The binder covers a patch made of a strand edge, the loop that follows it, and a helix carrying both acidic and hydrophobic side chains. This surface belongs to an RNase H type-1 domain-containing protein from Gammaproteobacteria, and the binder is a nanobody (VHH). Every structure and every effect on binding here is computed, not measured.

Target sequence: MTERHLEHKETLSNGCNIKVKAEILKDGSLGMFIGVYRPDGSVINENHDPRPHMMDMEAAMDWGIDIAKGIGNSQRSL

Starting nanobody: EVQLVESGGGLVQPGRSLTLSCAASGFTDSNSPAGWYRQAPGKQRELVAAIDDGLTVYIDSVRGRFTISRDNAKNSIYLQMNSLRPEDTALYYCARYGRSLGSGEYYKYWGQGTQVTVSS

Folding the sequences together gives this model.
Amino acid sequence: MTERHLEHKETLSNGCNIKVKAEILKDGSLGMFIGVYRPDGSVINENHDPRPHMMDMEAAMDWGIDIAKGIGNSQRSL
Amino acid sequence: EVQLVESGGGLVQPGRSLTLSCAASGFTDSNSPAGWYRQAPGKQRELVAAIDDGLTVYIDSVRGRFTISRDNAKNSIYLQMNSLRPEDTALYYCARYGRSLGSGEYYKYWGQGTQVTVSS
């Protein structure tokens, strides 16, 4: 079994941090995590998403990063 | 041939409601991840709401006012927009991941957009 995963971490210009992971699990299915955090590390949003339907790893990362940036960049109170 | 067609935009006064629709055709399936985005003049396109397998996500500025929903039988996603504000003015796009019936390629597909203008 070869574990394959992609991970993206980024600090947005407003100071929010995002963490997005996609991985191929042992059963061949895609697992995903989407996290968005305030500058102090407190959670804005964390989602241990059900496996995205019919996505490859690269599409899943694009989807997750897009969601994380959307949530992070829309914050009114940090 | 893949098509995403948005409709339901218009000019409305603040506090009013609109329902946006996005009809999809040319995909091999109807349940892949999808979302609504918007772009105001001079700004970058931003996520508004996303949906996948019952999971919904909203940006903070629209939470409690907008609702995304999906009807897989009609191959459509919807955005119910209530209590509209001038800052919601934008070109609204739907986007969806999926595999084309024609080419078989898996991509993120975009509609052409529908204009929502909230003004007195």

Numbering runs sequentially along each chain, without an antibody scheme. At the start, the binder's CDR1 and CDR2 meet at target His53, while its Pro33, Asp52 and Tyr97 surround target Trp63 on the helix. Binder Tyr37 and Lys108 engage target Asp66.

## Round 1: position 54

The predicted effect of Gly54Asn on binding is favorable. The CDR2 glycine has no steady contact, whereas asparagine rests against target Pro50, and neighboring binder Leu55 now reaches target Trp63. A small polar side chain plausibly suits this strand edge and helps seat the loop. This variant becomes the current lead.

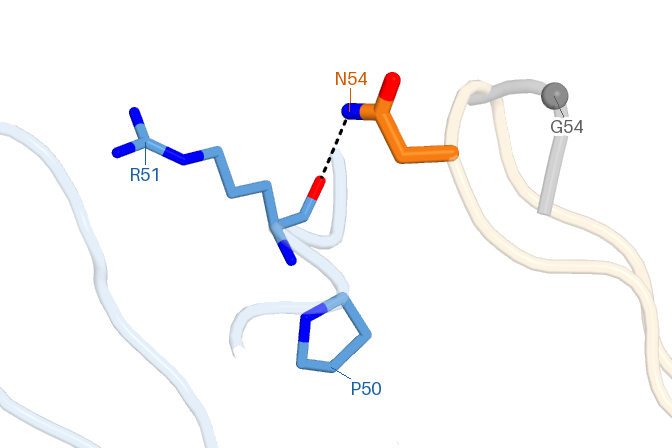
Gly54Asn beside target Pro50 and Arg51, with the old binder laid onto the new pose, the old residue gray, the new one orange and the target's residues blue. Here and below, any dashes link polar atoms that lie close in one sampled model; the text counts only contacts that most of the models share.

## Round 2: position 97

Under Tyr97Lys, the interface is expected to become much weaker. The CDR3 tyrosine lies against target Met54, Asp62 and Trp63, hydrogen bonding to Asp62 and the Trp63 backbone. The lysine variant yields no reliable pose, so its contacts cannot be read. A positive charge apparently cannot replace the ring and hydroxyl, even beside an acidic helix. Tyr97 stays.

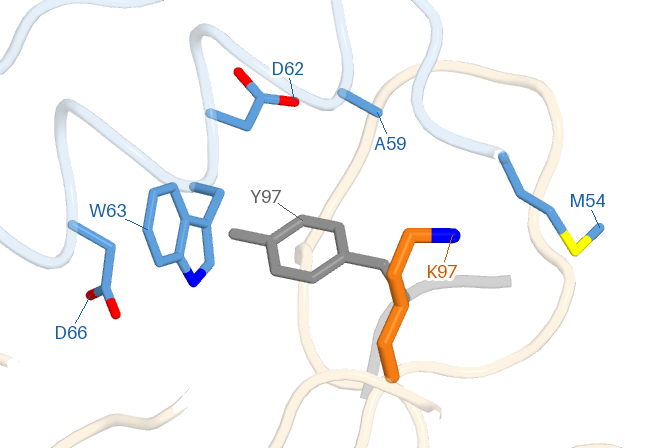
Tyr97Lys with target Met54, Ala59, Asp62, Trp63 and Asp66.

## Round 3: positions 32 and 52

Ser32Thr + Asp52Gly improves predicted affinity for the target. In CDR1, serine and threonine both just graze target His53. In CDR2, aspartate contacts target Pro52 and Trp63 and bonds to the His53 backbone, while glycine only brushes Trp63.

Binder neighbors gain contacts: Pro33 meets target Pro52, Asp53 meets target His53, and Asn54 bonds to the backbone of target Asp49. Removing the aspartate may let the loops settle closer, though neither mutation is tested alone. Both join the current lead.

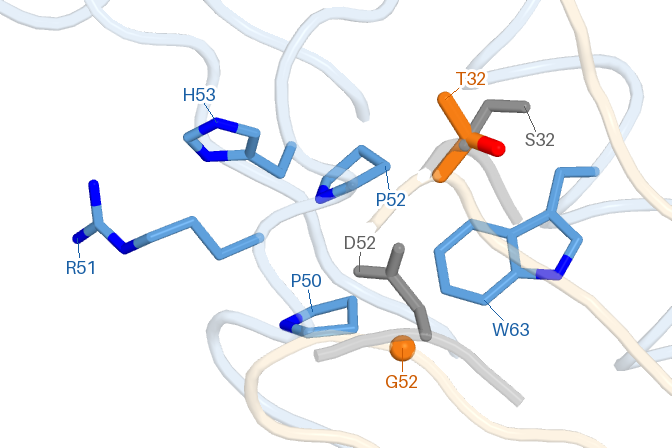
Ser32Thr + Asp52Gly with target Pro50, Arg51, Pro52, His53 and Trp63.

## Round 4: position 107

Once Tyr107Arg is introduced, the modelled interaction strengthens greatly. Neither residue at this CDR3 position touches the target steadily, so direct contacts do not explain the gain. Elsewhere, binder Thr32 settles against target His53 and Met54, and binder Asn54 trades contact with target Pro50 for a hydrogen bond to the target's His48 backbone. Binder Ala50 leaves target Ile67. The effect may be an indirect shift in how the nanobody sits. Arg107 is carried forward.

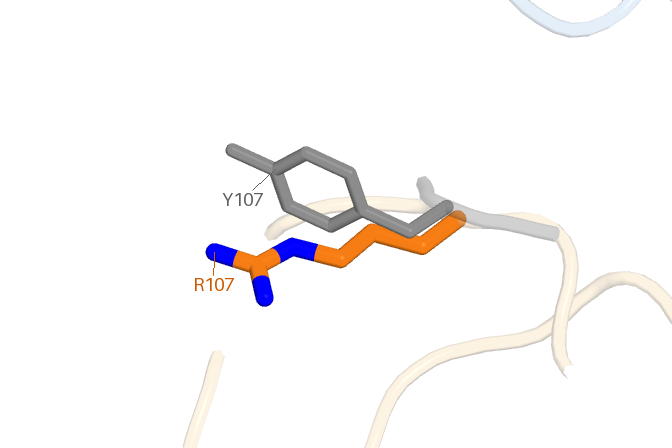
Tyr107Arg, with no target residue near enough to be drawn.

## Round 5: position 54

Against the current lead, Asn54Val is predicted to lose on binding. Asparagine hydrogen bonds to the backbone of target His48 and Asp49. Valine has no polar side-chain group and leans on target Pro50 and Arg51 instead, while binder Asn31 and Thr32 lose target His53. These losses probably outweigh gains that include a bond from binder Asp60 to target Gln75. Asn54 stays.

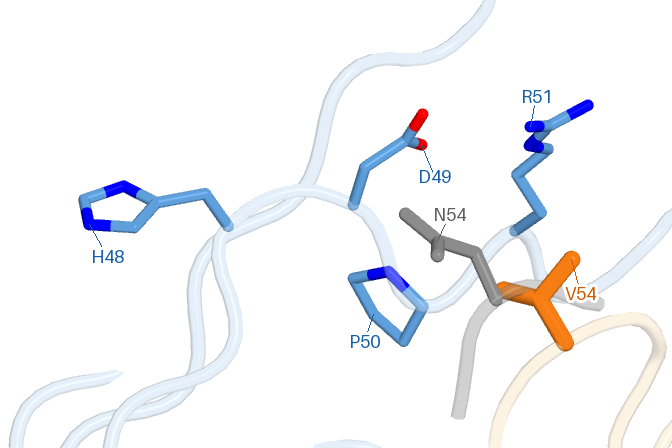
Asn54Val with target His48, Asp49, Pro50 and Arg51.

## Round 6: position 57

The computed effect of Val57Ile on binding is unfavorable. The CDR2 valine touches target Ile71 on the helix, and the longer isoleucine reaches target Ile67 as well. No contact is lost, so the contacts leave the result unexplained. The lead keeps valine.

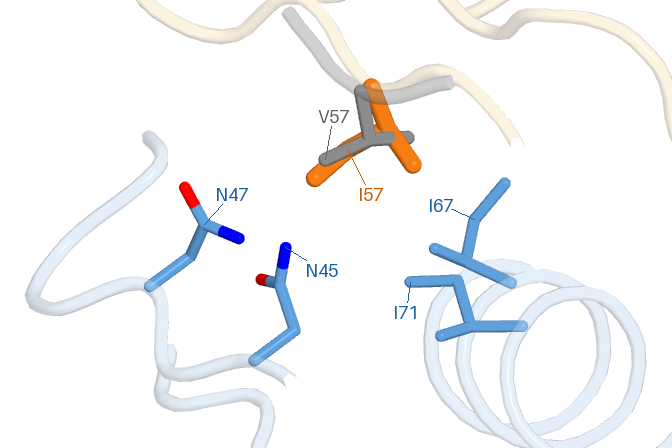
Val57Ile with target Asn45, Asn47, Ile67 and Ile71.

## Round 7: position 55

Under Leu55Asn, the modelled interface becomes much weaker. The CDR2 leucine spans target Asn47, Pro50 and Trp63, bridging strand and helix. Asparagine keeps only target Asn47, adding a hydrogen bond to it, and binder Asn54 loses its bonds to the strand backbone. The new polar contact seems a poor exchange for a fitted hydrophobic side chain. The mutation is dropped.

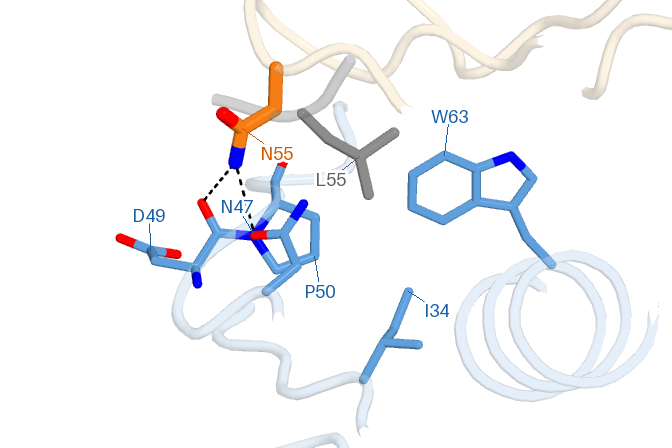
Leu55Asn with target Ile34, Asn47, Asp49, Pro50 and Trp63.

## Round 8: position 53

Asp53Ser sharply weakens predicted affinity for the target. The CDR2 aspartate lies against target Arg51 and His53, pairing backbone to backbone with the former and hydrogen bonding to the latter. Serine still engages target Arg51 but loses His53, as does binder Thr32. The longer, charged carboxylate is probably the better partner for the histidine ring. Asp53 is retained.

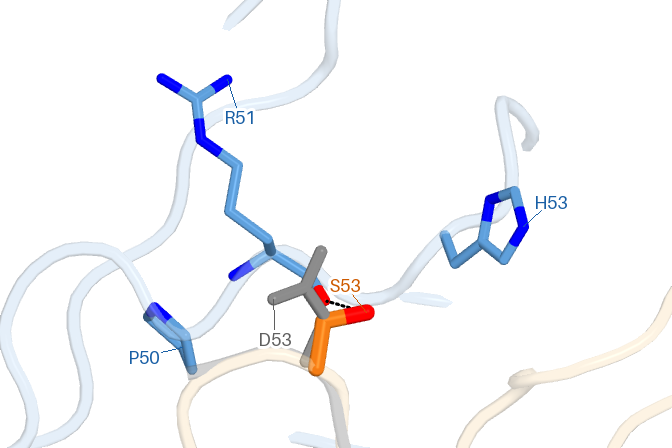
Asp53Ser with target Pro50, Arg51 and His53.

## Round 9: position 55

Once Leu55Tyr is introduced, the computed interaction weakens greatly. Tyrosine touches target Asn47, Pro50 and Trp63, just as leucine does. However, binder Asn54 loses its bond to target His48 and its packing against target Asp49, and binder Thr32 leaves target His53. The larger ring may displace its neighbors, suggesting that size matters here alongside hydrophobicity. Leu55 stays.

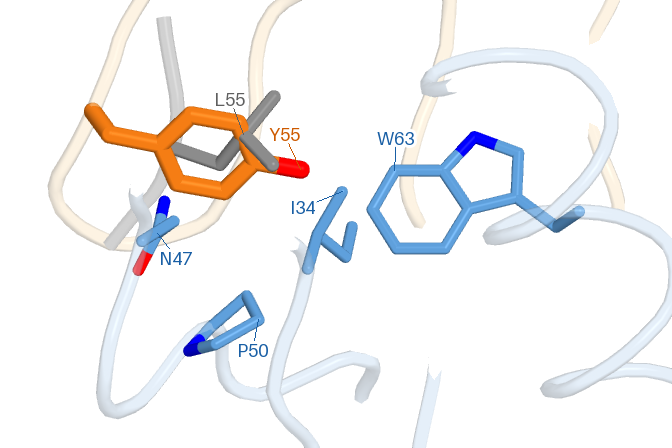
Leu55Tyr with target Ile34, Asn47, Pro50 and Trp63.

## Round 10: position 33

Against the current lead, Pro33Leu is expected to lose heavily on binding. The CDR1 proline nestles among target Pro52, Met54 and Trp63, and leucine gives up Met54. Binder Thr32 also loses target His53 and Met54, and binder Asp53 loses its backbone pairing with target Arg51. Proline's compact, rigid ring likely shapes CDR1 to fit the target loop. The lead is unchanged.

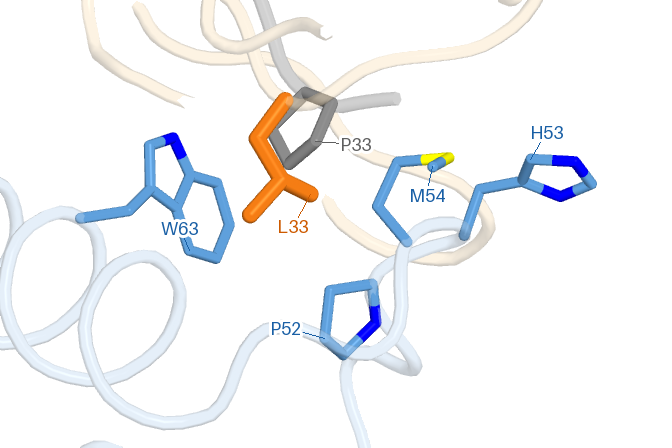
Pro33Leu with target Pro52, His53, Met54 and Trp63.

## Round 11: positions 97 and 105

The predicted effect of Tyr97Glu + Glu105Gly on binding is unfavorable. Binder Glu97 still touches target Met54 and Trp63, but lacks the tyrosine's hydrogen bonds and its contact with target Asp62, which may repel another carboxylate. Position 105, also in CDR3, makes no steady contact before or after. This round alone cannot separate the two effects, and neither mutation is kept.

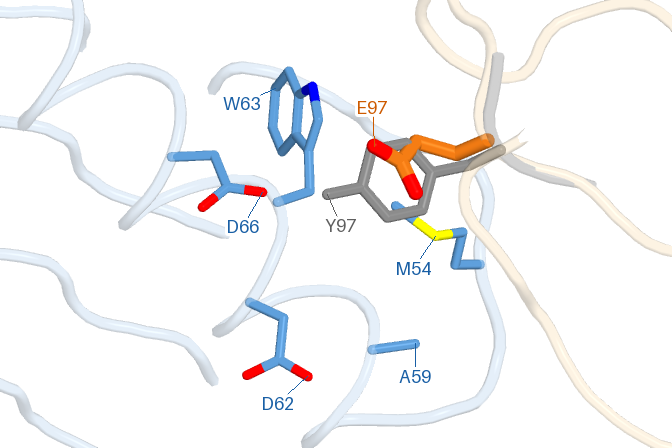
Tyr97Glu with target Met54, Ala59, Asp62, Trp63 and Asp66.

## Round 12: positions 54 and 106

Under Asn54His + Tyr106Trp, the interface is predicted to become far weaker. Histidine rests on target Arg51 without the asparagine's bonds to the strand backbone. In CDR3, tryptophan keeps the tyrosine's contacts with target Met54 and Asp56 and adds Ala59. Binder Asn31 loses its bond to target His53, and binder Thr32 leaves the target loop. Either larger ring could be responsible, and both are set aside.

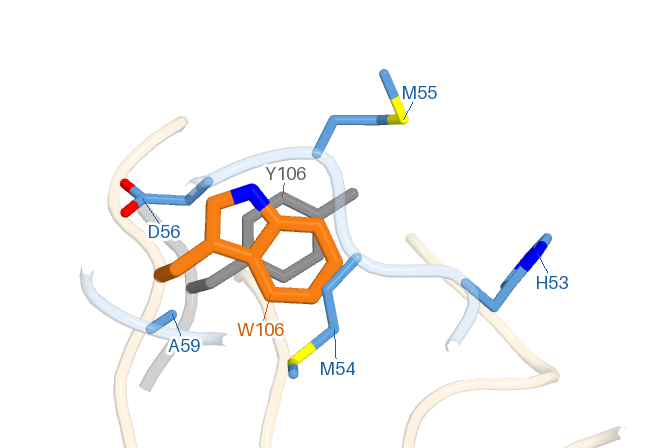
Tyr106Trp with target His53, Met54, Met55, Asp56 and Ala59.

## Round 13: position 54

Asn54Ile greatly weakens computed affinity for the target. Isoleucine only skims target Pro50 and Arg51, and the bonds to target His48 and Asp49 disappear. Binder Thr32 loses target His53 and Met54. As with valine, a branched hydrocarbon seems ill suited to exposed backbone that an amide can hydrogen bond to. The lead keeps asparagine.

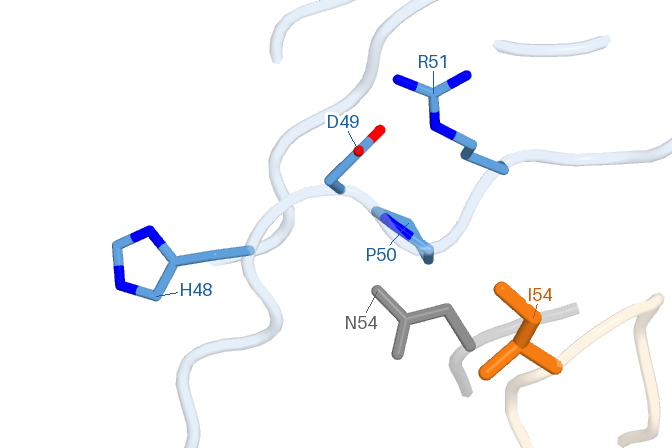
Asn54Ile with target His48, Asp49, Pro50 and Arg51.

## Round 14: position 97

Once Tyr97Glu is introduced alone, the modelled interaction weakens severely. Glutamate again keeps target Met54 and Trp63 but forfeits the bonds to Asp62 and the Trp63 backbone. The milder loss in round 11 suggests that Glu105Gly partly compensates in this background, though no direct contact shows how. Tyr97 remains.

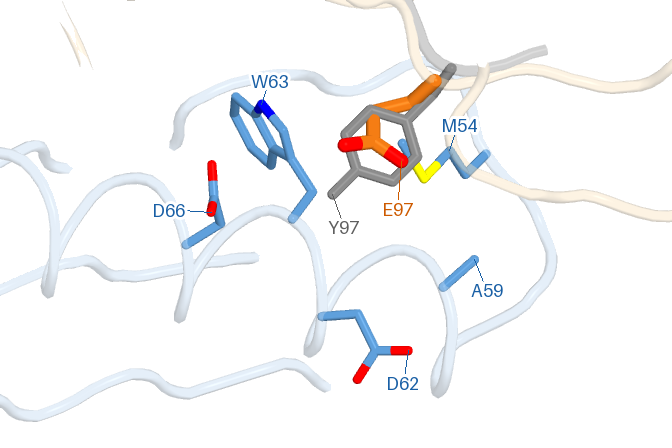
Tyr97Glu beside target Met54, Ala59, Asp62, Trp63 and Asp66.

## Round 15: positions 97 and 108

Against the current lead, Tyr97Val + Lys108Tyr is predicted to lose on binding. Valine touches target Met54 and Trp63 without the tyrosine's hydrogen bonds. At CDR3 position 108, a salt bridge to target Asp66 gives way to a hydrogen bond and packing. Binder Asp53 also loses target Arg51. Both mutations plausibly reduce the polar match to the acidic helix, but their shares are unknown. Neither is adopted.

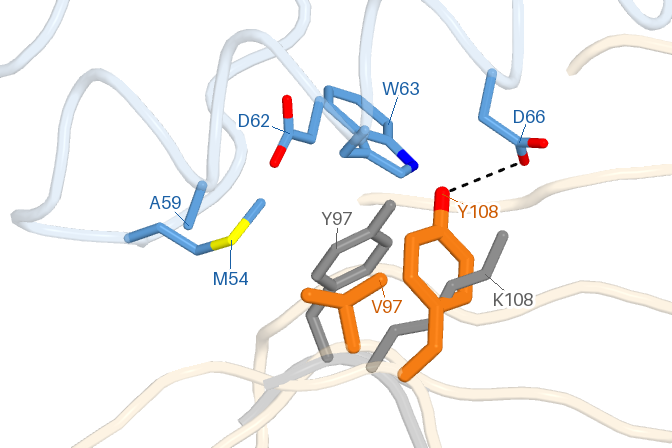
Tyr97Val + Lys108Tyr with target Met54, Ala59, Asp62, Trp63 and Asp66.

## Round 16: position 106

The computed effect of Tyr106Trp alone on binding is unfavorable. Tryptophan adds target Met55 and Ala59 to the tyrosine's Met54 and Asp56. Yet binder Thr32 and Pro33 both lose target Met54, and Thr32 loses target His53, so the bigger ring may gain its contacts at CDR1's expense. The larger loss in round 12 suggests that Asn54His adds its own penalty there. Tyr106 stays.

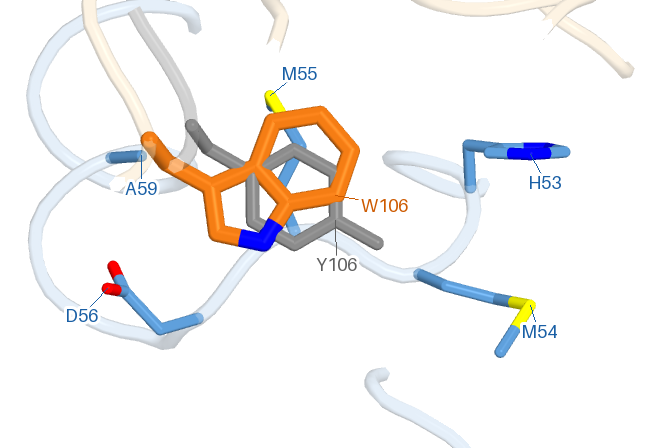
Tyr106Trp beside target His53, Met54, Met55, Asp56 and Ala59.

## Round 17: positions 97 and 106

Tyr97Ala + Tyr106Leu sharply weakens predicted affinity for the target. Alanine scarcely reaches target Met54 and loses Asp62 and Trp63 altogether. Leucine keeps target Asp56 but exchanges Met54 for Ala59, and binder Thr32 also leaves target Met54. Removing both rings probably leaves the methionine and the adjacent helix poorly covered, though neither mutation is isolated. The pair is dropped.

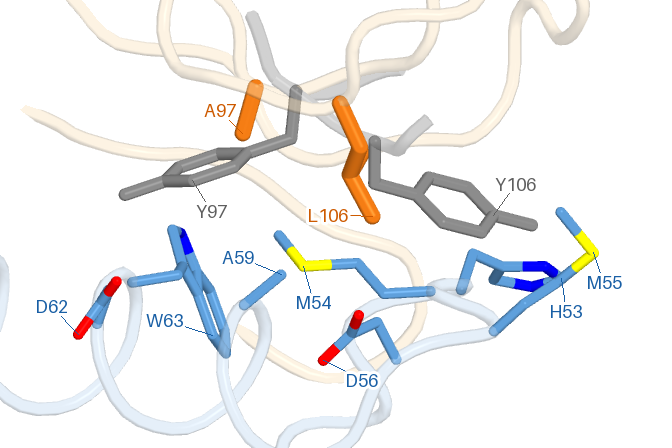
Tyr97Ala + Tyr106Leu with target His53, Met54, Met55, Asp56, Ala59, Asp62 and Trp63.

## The resulting design

The best design is the lead from round 4, carrying Ser32Thr + Asp52Gly + Gly54Asn + Tyr107Arg. Its interface is confidently modelled, and it is predicted to bind far better than the start.

Final nanobody: EVQLVESGGGLVQPGRSLTLSCAASGFTDSNTPAGWYRQAPGKQRELVAAIGDNLTVYIDSVRGRFTISRDNAKNSIYLQMNSLRPEDTALYYCARYGRSLGSGEYRKYWGQGTQVTVSS

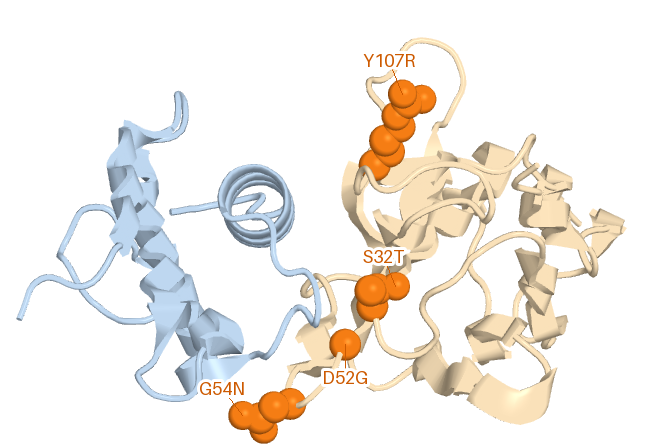
The whole final complex, with the target pale blue, the binder pale orange and the side chains that differ from the start as orange spheres.

## What this target wants

At the target helix, the predictions favor binder Tyr97, whose ring covers target Met54 and Trp63 while its hydroxyl supplies hydrogen bonds. Binder Tyr37 and Lys108 pair with target Asp66, although neither is varied alone.

Along the target's strand and loop, they favor a rigid proline at binder position 33, a carboxylate at 53 for target His53, a small amide at 54 for the exposed backbone, and a medium aliphatic side chain at 55. Binder Thr32 and Gly52 are favored as a pair, and Arg107 is strongly favored despite having no steady target contact.

The predictions argue against lysine or glutamate at binder position 97, branched hydrophobic residues at 54, asparagine at 55, and the larger replacements tried at 33, 55, 57 and 106. Added contacts alone are a poor guide: many variants that gain some also loosen CDR1's contact with target His53 or Met54, and are predicted to bind less well.